# Fitting an antibody to an arginine-rich site

How does an antibody grip a surface where charged and oily groups lie side by side? Our target, a 2Fe-2S ferredoxin-type domain-containing protein, presents arginines among hydrophobic side chains and exposed backbone. Covering such a site displaces water, and the polar groups that lose it need new partners.

Target sequence: MPTITAQGRTIDCESGANLRQVLLKNGIDLYNGGSTVINCRGIGTCGTCSVEIEGDVSEMDWREKARLSLPPHNPEKSRRLACQVRVLGDIRVTKHGGFWGQEDTVQWKPET

Starting antibody Fv: VH: QVQLVQSGAEVKKPGASVKVSCKASGYTFDTYNINWVRQAPGQGLEWMGWIEPFNGKTDYAQKVQGRVTMTADTSTSTAYMDLRSLRSDDTAVYYCARENNSKDESGLDVWGQGTTVTVSS VL: DIVMTQTPLSLSVTPGQPASISCKSSQSPKYDFLVGLLYWYLQKPGQPPQLLIYELSKRFSGVPDRFSGSGSGTDFTLKISRVEAEDVGIYYCMQQWDTPDTFGQGTKVEIK

Here is the predicted structure of the unmutated complex.
Amino acid sequence: MPTITAQGRTIDCESGANLRQVLLKNGIDLYNGGSTVINCRGIGTCGTCSVEIEGDVSEMDWREKARLSLPPHNPEKSRRLACQVRVLGDIRVTKHGGFWGQEDTVQWKPET
Amino acid sequence: QVQLVQSGAEVKKPGASVKVSCKASGYTFDTYNINWVRQAPGQGLEWMGWIEPFNGKTDYAQKVQGRVTMTADTSTSTAYMDLRSLRSDDTAVYYCARENNSKDESGLDVWGQGTTVTVSS
Amino acid sequence: DIVMTQTPLSLSVTPGQPASISCKSSQSPKYDFLVGLLYWYLQKPGQPPQLLIYELSKRFSGVPDRFSGSGSGTDFTLKISRVEAEDVGIYYCMQQWDTPDTFGQGTKVEIK
Repeated sequence: MPTITAQGRTIDCESGANLRQVLLKNGIDLYNGGSTVINCRGIGTCGTCSVEIEGDVSEMDWREKARLSLPPHNPEKSRRLACQVRVLGDIRVTKHGGFWGQEDTVQWKPET
Repeated sequence: QVQLVQSGAEVKKPGASVKVSCKASGYTFDTYNINWVRQAPGQGLEWMGWIEPFNGKTDYAQKVQGRVTMTADTSTSTAYMDLRSLRSDDTAVYYCARENNSKDESGLDVWGQGTTVTVSS
Repeated sequence: DIVMTQTPLSLSVTPGQPASISCKSSQSPKYDFLVGLLYWYLQKPGQPPQLLIYELSKRFSGVPDRFSGSGSGTDFTLKISRVEAEDVGIYYCMQQWDTPDTFGQGTKVEIK
């Protein structure tokens, strides 16, 4: 079973599991501030579920690439939309600051 | 294997309420959203709203806002749609549908069999 | 609300011949990538709707390759390269890029 390390937690999931769903069900603070309430429910259009991922995950599709190429996101940064990610192997997740997770500042790390 | 089974047909008078159930099986219920869609006789499909079962968050179509409540019971894997102050133009078949938001396949990928609600005086 | 207008509303097709269904939205989405939230459903006689096409042009599991979806801006098309008896029913487009989700009024396909 793949293992997700996020916000000081270690979470087992089934291969192919949707990252947004696994993180939210396990009490991980995936959204910052008001985006906890106002988001696209995992459709992939709002950009607020963005995280940085190390490890084996599904490749980006064109919709995820398109959203991450639009403001306030910077396509040069290695971000993923958690709602568009399938977990394929062990991963480590970092959440960044800002309403969308778009800033360089770190909100939480895999171990903390 | 994956299926949504809805409660049986209802006949109601104007002003009454109806509560339609939608029981899920064959998948982890709280990992997918449930949408409700209705179809008046001889008419097209009309979206009514959705619910995220794991947190109870909902959004409703404006036409039914204030008259509808969508709930989910994760312990029984069942979604409910409660429509109040029924009018004759609420006569329709009511469907629940599972919303898949994954990158590999998306959309309303599994539908219940439908529940006929007839509102007549 | 975005109005989805389908043409024709009814289509009678000789078996083996092509069919084409148009779906036009009253507004284009803010960004081009959002047209990927355009779906097609088929409702066969006496059955609930079933997902046919998602992400504008991708066939759902088990859908034959004679079905294809395309479009951009406000103009979307479902094509059936060779209509078969099992294709009879009412076809609906649906948009999900702007709340509320809205369906077209449906196109009834019959065999003559």

Antibody residues are marked HC (heavy chain) or LC (light chain), and unmarked residues are the target's. Numbering is sequential along each chain. Every structure and outcome here comes from a model's assessment of the interface, not from measurement.

At the start, HC E99 and LC D101 form salt bridges with R41, HC E52 pairs with R20, and LC F33 lies against the helix carrying W62. Each design mutates the best one so far, which we call the template.

## 1. LC Q96H

Does the LC Q96H design lose affinity for the target?

Prediction: Yes, affinity is lost.

In CDR-L3, LC Q96 rests against I43. With histidine there, the complex cannot be modelled with confidence. A rigid ring may fit less well than a flexible amide, but no reliable contacts confirm this. We keep glutamine.

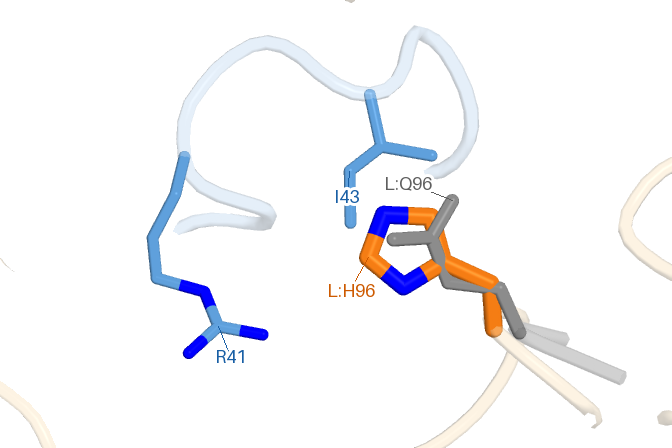
LC Q96H near R41 and I43, with the old side chain in gray, the new one in orange and target residues in blue. These views use one predicted model apiece and draw its polar contacts as dashes; only those that persist from model to model count as bonds in the text.

## 2. HC K103N

After the HC K103N mutation, does binding to the target go down?

Prediction: No, it stays about level.

This CDR-H3 lysine touches D61 but also sits near the positive R86. Asparagine removes that like-charge pairing and leans on R86 instead of D61. Perhaps the gain and loss cancel. The template is unchanged.

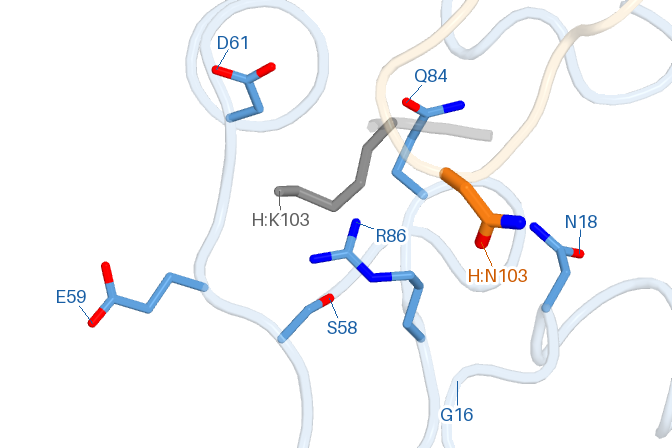
HC K103N with target residues including D61, Q84 and R86.

## 3. HC E99D and LC F33H

Does the design with HC E99D and LC F33H bind more tightly than the template?

Prediction: No, far less tightly.

In the template, HC E99 reaches from CDR-H3 to R41, while LC F33 in CDR-L1 contacts W62, R63, A66, R67 and L70. The mutant has no dependable bound structure. Aspartate may be too short for the salt bridge, or histidine too polar for the patch; we cannot separate the two, and keep neither.

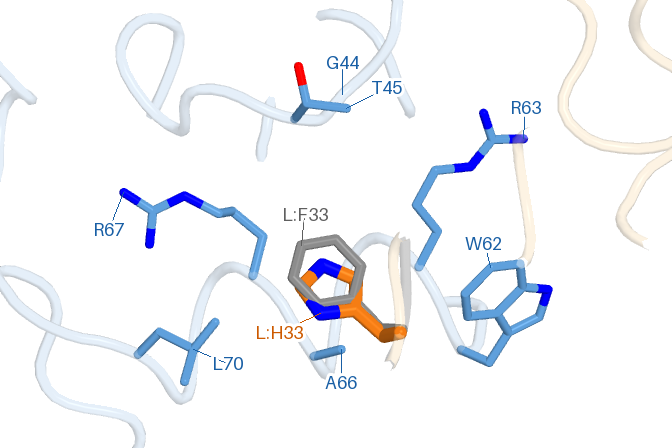
LC F33H with target residues including W62, R63, A66, R67 and L70.

## 4. HC T31D and HC S102Y

Does the design with HC T31D and HC S102Y lose affinity?

Prediction: No, it gains affinity.

HC T31 in CDR-H1 only grazes Q21 and K25, whereas aspartate forms a salt bridge with K25. HC S102 in CDR-H3 has no lasting partner, whereas tyrosine lies against N18, V85 and R86 and hydrogen-bonds to the backbone of V85 and R86. HC D30 also gains a backbone hydrogen bond to Q21, and HC F54 now touches K25. The added charge, the larger side chain or both may be responsible. Both mutations enter the template.

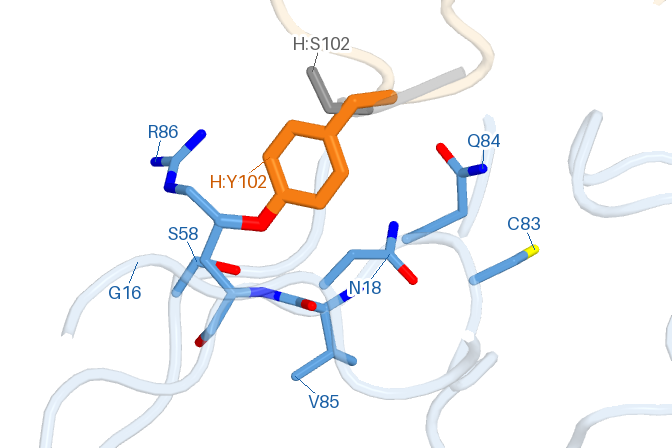
HC S102Y with target residues including N18, V85 and R86.

## 5. HC E52R and HC E99F

After the HC E52R and HC E99F mutations, does binding go down?

Prediction: Yes, it drops sharply.

HC E52 in CDR-H2 pairs with R20 and touches R41, the partner of HC E99. The mutant cannot be placed reliably on the target. Removing both acids and bringing a positive charge toward these arginines is a plausible cause, though each mutation's share is unknown. The glutamates stay.

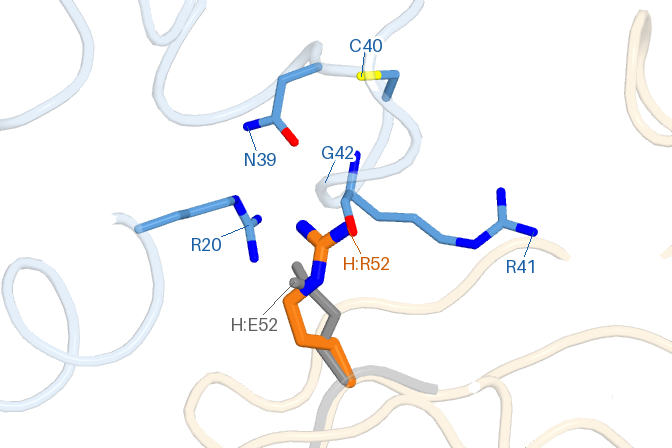
HC E52R, laid onto the earlier design's pose, near target R20, N39 and R41.

## 6. HC W50Y

Does the HC W50Y design bind more tightly than the template?

Prediction: No, about as tightly.

At this CDR-H2 position, tyrosine lies against R41 as tryptophan does, so the smaller ring seems sufficient. HC K57 adds a hydrogen bond to N39 and HC E99 packs against R41, without clear benefit. We retain tryptophan.

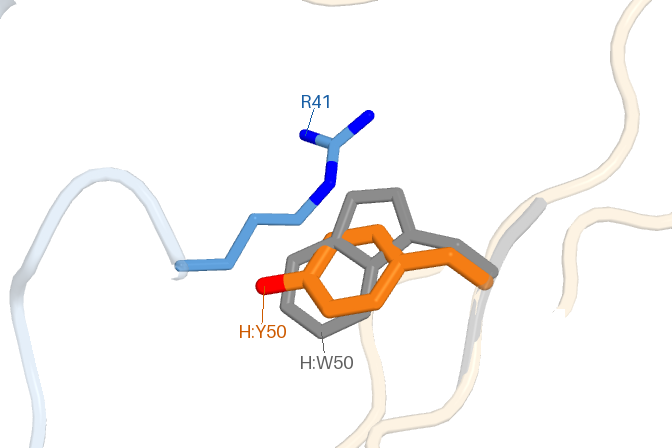
HC W50Y beside target R41.

## 7. HC F54R

Does the HC F54R design lose affinity for the target?

Prediction: Yes, affinity is lost.

HC F54 in CDR-H2 covers L24 and K25. Arginine keeps those contacts and adds a hydrogen bond to Q21, but HC D30 and HC D31 lose their salt bridges to K25, and HC D30 loses its bond to Q21. A positive charge beside K25 probably disturbs this network. Phenylalanine stays.

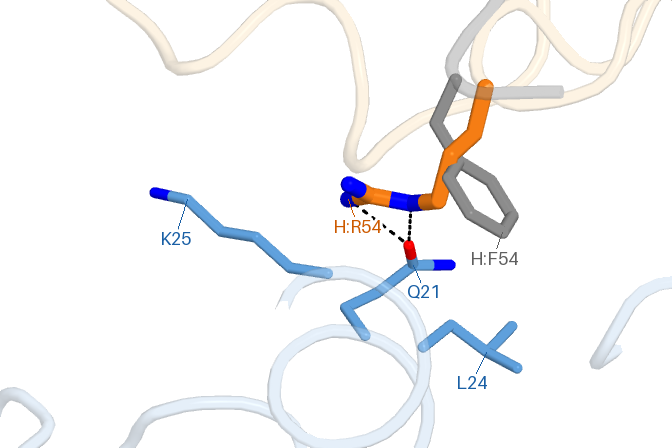
HC F54R with target Q21, L24 and K25.

## 8. LC L37D

After the LC L37D mutation, does binding go down?

Prediction: Yes, it goes far down.

LC L37 in CDR-L1 sits against I43 and T45. Aspartate trades that packing for a salt bridge with R63. Heavy-chain contacts shift too: some appear at A17 and N18, while HC E52 and HC N101 lose contacts with R41. The ion pair apparently cannot repay placing a charge beside hydrophobic I43. We keep leucine.

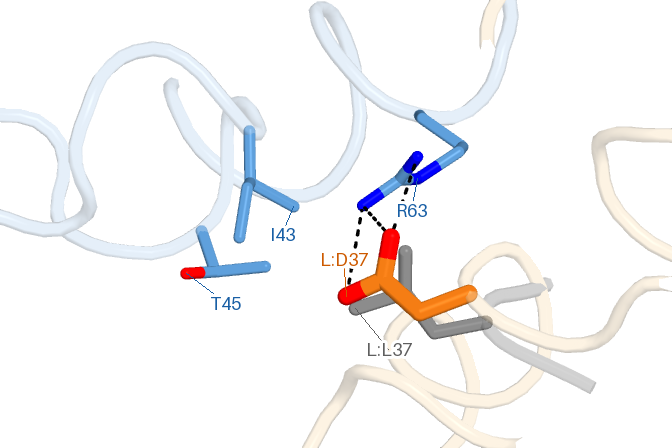
LC L37D with target I43, T45 and R63.

## 9. HC E52Y and LC F33E

Does the design with HC E52Y and LC F33E bind more tightly than the template?

Prediction: No, much less tightly.

One mutation removes the acid facing R20; the other puts an acid where a ring packs between W62 and L70. No trustworthy complex emerges, so we cannot assign the loss to either. Nearby R63 and R67 evidently do not rescue the design, and we discard both mutations.

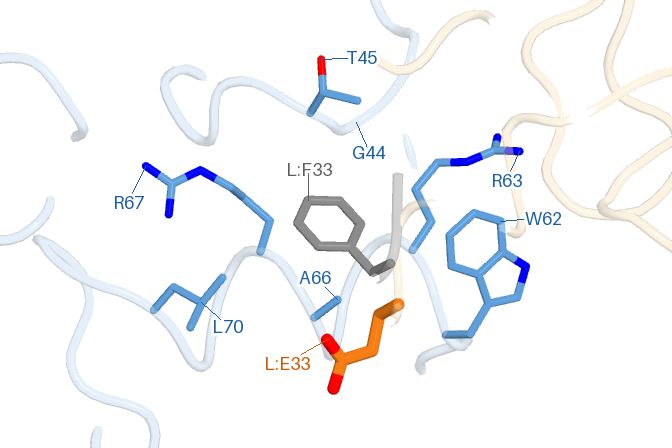
LC F33E with target residues including W62, R63, R67 and L70.

## 10. HC K57H

Does the HC K57H design lose affinity?

Prediction: No, affinity is roughly preserved.

This CDR-H2 lysine hydrogen-bonds to the backbone of V37. Histidine packs against V37 instead, and HC D30 loses its bond to Q21. The lysine's bond therefore looks replaceable, but with nothing gained, the template stands.

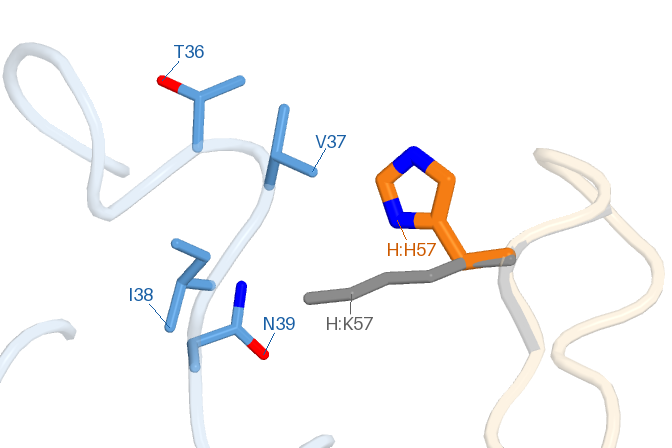
HC K57H with target T36, V37, I38 and N39.

## 11. HC K103S

After the HC K103S mutation, does binding go down?

Prediction: No, it goes up instead.

In this template, HC K103 touches D61 and Q84, bonds to the Q84 backbone and remains near R86. Serine touches R63 and hydrogen-bonds to Q84 through both side chain and backbone. HC E105 gains a salt bridge with R86, and HC Y102 adds contacts with N18 and Q84.

Is losing the positive charge the whole explanation? Probably not, since asparagine also removes it, without benefit, in design 2. Serine's small size may matter, or the neighbouring tyrosine that design 2 lacks. Serine joins the template.

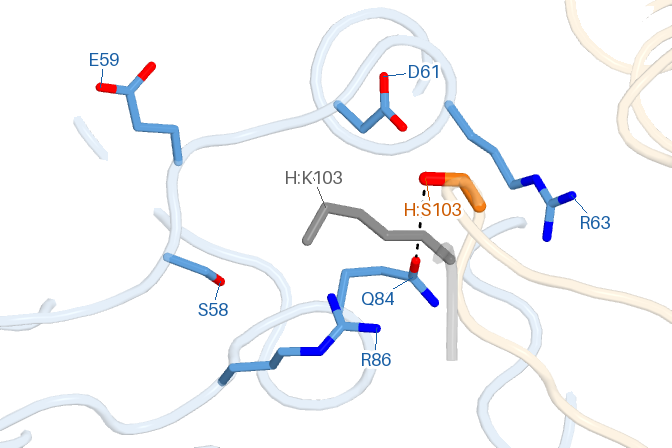
HC K103S with target residues including D61, R63, Q84 and R86.

## 12. LC Q96H

In this new background, does LC Q96H give tighter binding than the template?

Prediction: No, binding is again weaker.

This time we can inspect the contacts. Histidine touches I43 as glutamine does, and HC Y102 gains a bond to the N18 backbone. However, HC N101 loses its hydrogen bond to the R41 backbone, and HC E105 its salt bridge with R86. The ring may unsettle CDR-H3, and glutamine stays.

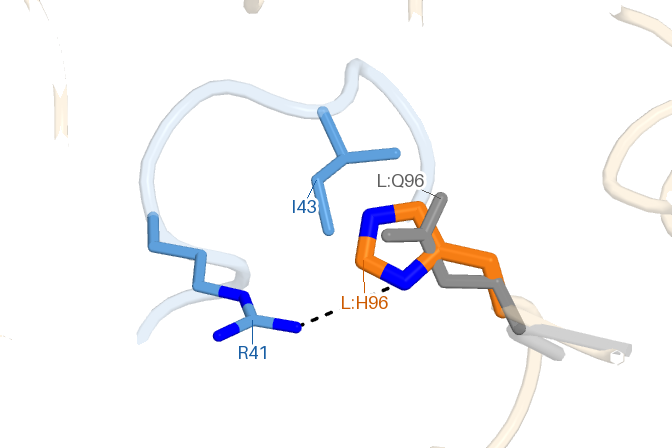
LC Q96H with target R41 and I43.

## 13. HC E99T and HC Y102A

Does the design with HC E99T and HC Y102A lose affinity?

Prediction: Yes, a great deal is lost.

Both CDR-H3 side chains shrink. Threonine gives up the R41 salt bridge and finds no stable partner. Alanine merely brushes N18, where tyrosine contacts N18, Q84 and R86. Between them, HC N101 loses its hold on R41 and G42. Either truncation could be costly, and we keep neither.

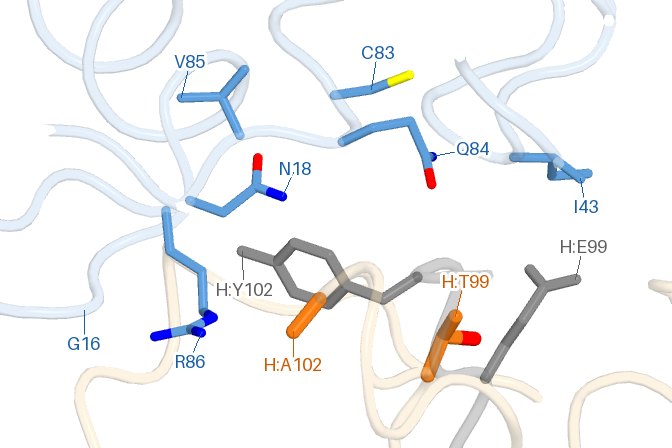
HC Y102A and HC E99T with target residues including N18, I43, Q84 and R86.

## 14. LC Y31E

After the LC Y31E mutation, does binding go down?

Prediction: No, it stays about level.

Both tyrosine and glutamate touch L70 from this CDR-L1 position. Glutamate's methylene groups may supply the contact while its charge remains in water. The template keeps tyrosine.

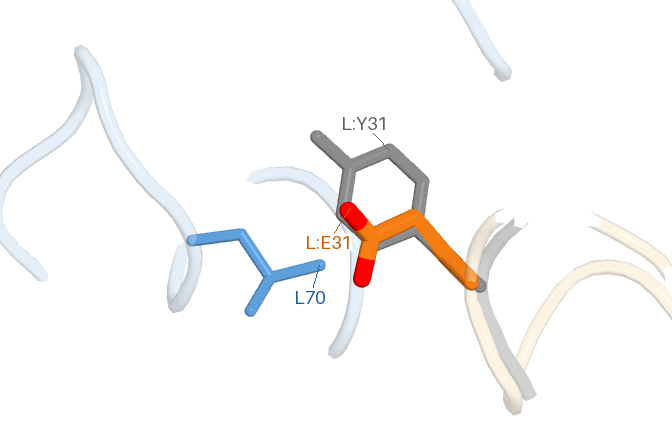
LC Y31E beside target L70.

## 15. HC T28W and HC N101L

Does the design with HC T28W and HC N101L bind more tightly than the template?

Prediction: No, less tightly.

HC T28 in CDR-H1 hardly reaches K25, while tryptophan finds a hydrogen bond to E14. In CDR-H3, leucine preserves asparagine's contacts with G42, I43 and Q84, but its side chain cannot hydrogen-bond to the R41 backbone. HC N33 also loses its bond to that backbone, HC D30 its salt bridge with K25, and LC L37 its contact with I43. The lost polar contacts may explain the result, though neither mutation is tested alone. We drop both.

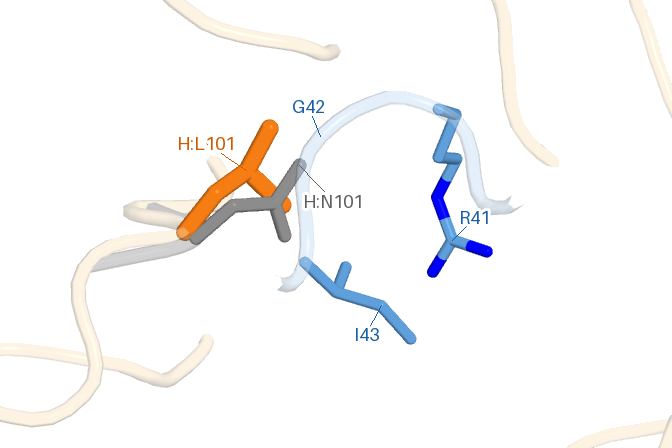
HC N101L with target R41, G42 and I43.

## 16. HC S103P and LC L37F

Does the design with HC S103P and LC L37F lose affinity?

Prediction: No, it gains affinity.

Proline gives up serine's hydrogen bonds to Q84 and nestles against D61 and Q84, possibly stiffening CDR-H3. Phenylalanine keeps leucine's contacts with I43 and R63 and extends over G44 and T45. The LC G36 backbone gains a bond to R63, although HC E105 loses its salt bridge with R86. Broader packing may outweigh the polar losses, but we cannot credit either mutation separately. Both are kept.

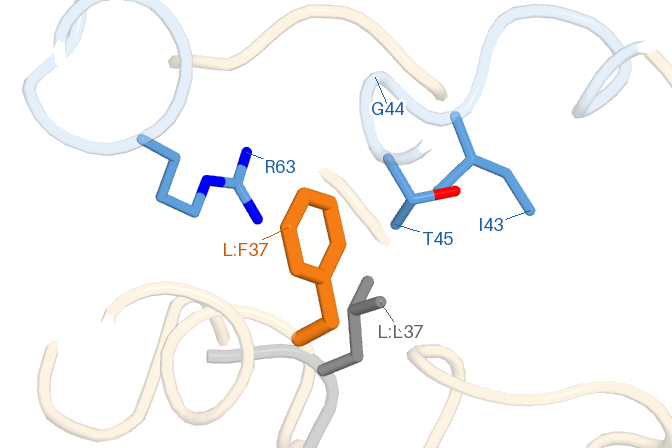
LC L37F with target I43, G44, T45 and R63.

## What does this target want?

Design 16 is the best overall and is predicted to bind far more tightly than the starting antibody. It carries HC T31D, HC S102Y, HC K103P (by way of serine) and LC L37F.

Final sequence: VH: QVQLVQSGAEVKKPGASVKVSCKASGYTFDDYNINWVRQAPGQGLEWMGWIEPFNGKTDYAQKVQGRVTMTADTSTSTAYMDLRSLRSDDTAVYYCARENNYPDESGLDVWGQGTTVTVSS VL: DIVMTQTPLSLSVTPGQPASISCKSSQSPKYDFLVGFLYWYLQKPGQPPQLLIYELSKRFSGVPDRFSGSGSGTDFTLKISRVEAEDVGIYYCMQQWDTPDTFGQGTKVEIK

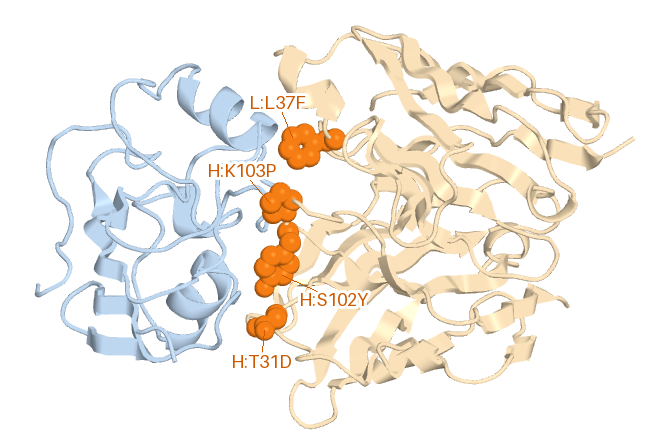
The whole final complex, with the target in pale blue, the antibody in pale orange and side chains that differ from the start as orange spheres.

The predictions favor acids facing the target's basic residues: HC E99 and LC D101 at R41, HC E52 at R20, HC D30 and HC D31 at K25, and HC D104 at R86. They also favor aromatic packing, with LC F33 on the W62 helix, LC F37 over I43 to T45, HC F54 on L24, and HC Y102 against N18 and R86. Several of these preferences rest on paired mutations or on contacts alone.

Near R41 and I43, the favored designs retain the amides HC N101 and LC Q96, and at HC 103 they carry a compact, uncharged residue. HC 50, HC 57 and LC 31 each tolerate the one alternative tried.

The predictions argue against stripping the acids from around R20 and R41, and against arginine at HC 54, aspartate at LC 37 or histidine at LC 96. A new salt bridge or hydrogen bond has to be weighed against the packing and neighbouring bonds it displaces.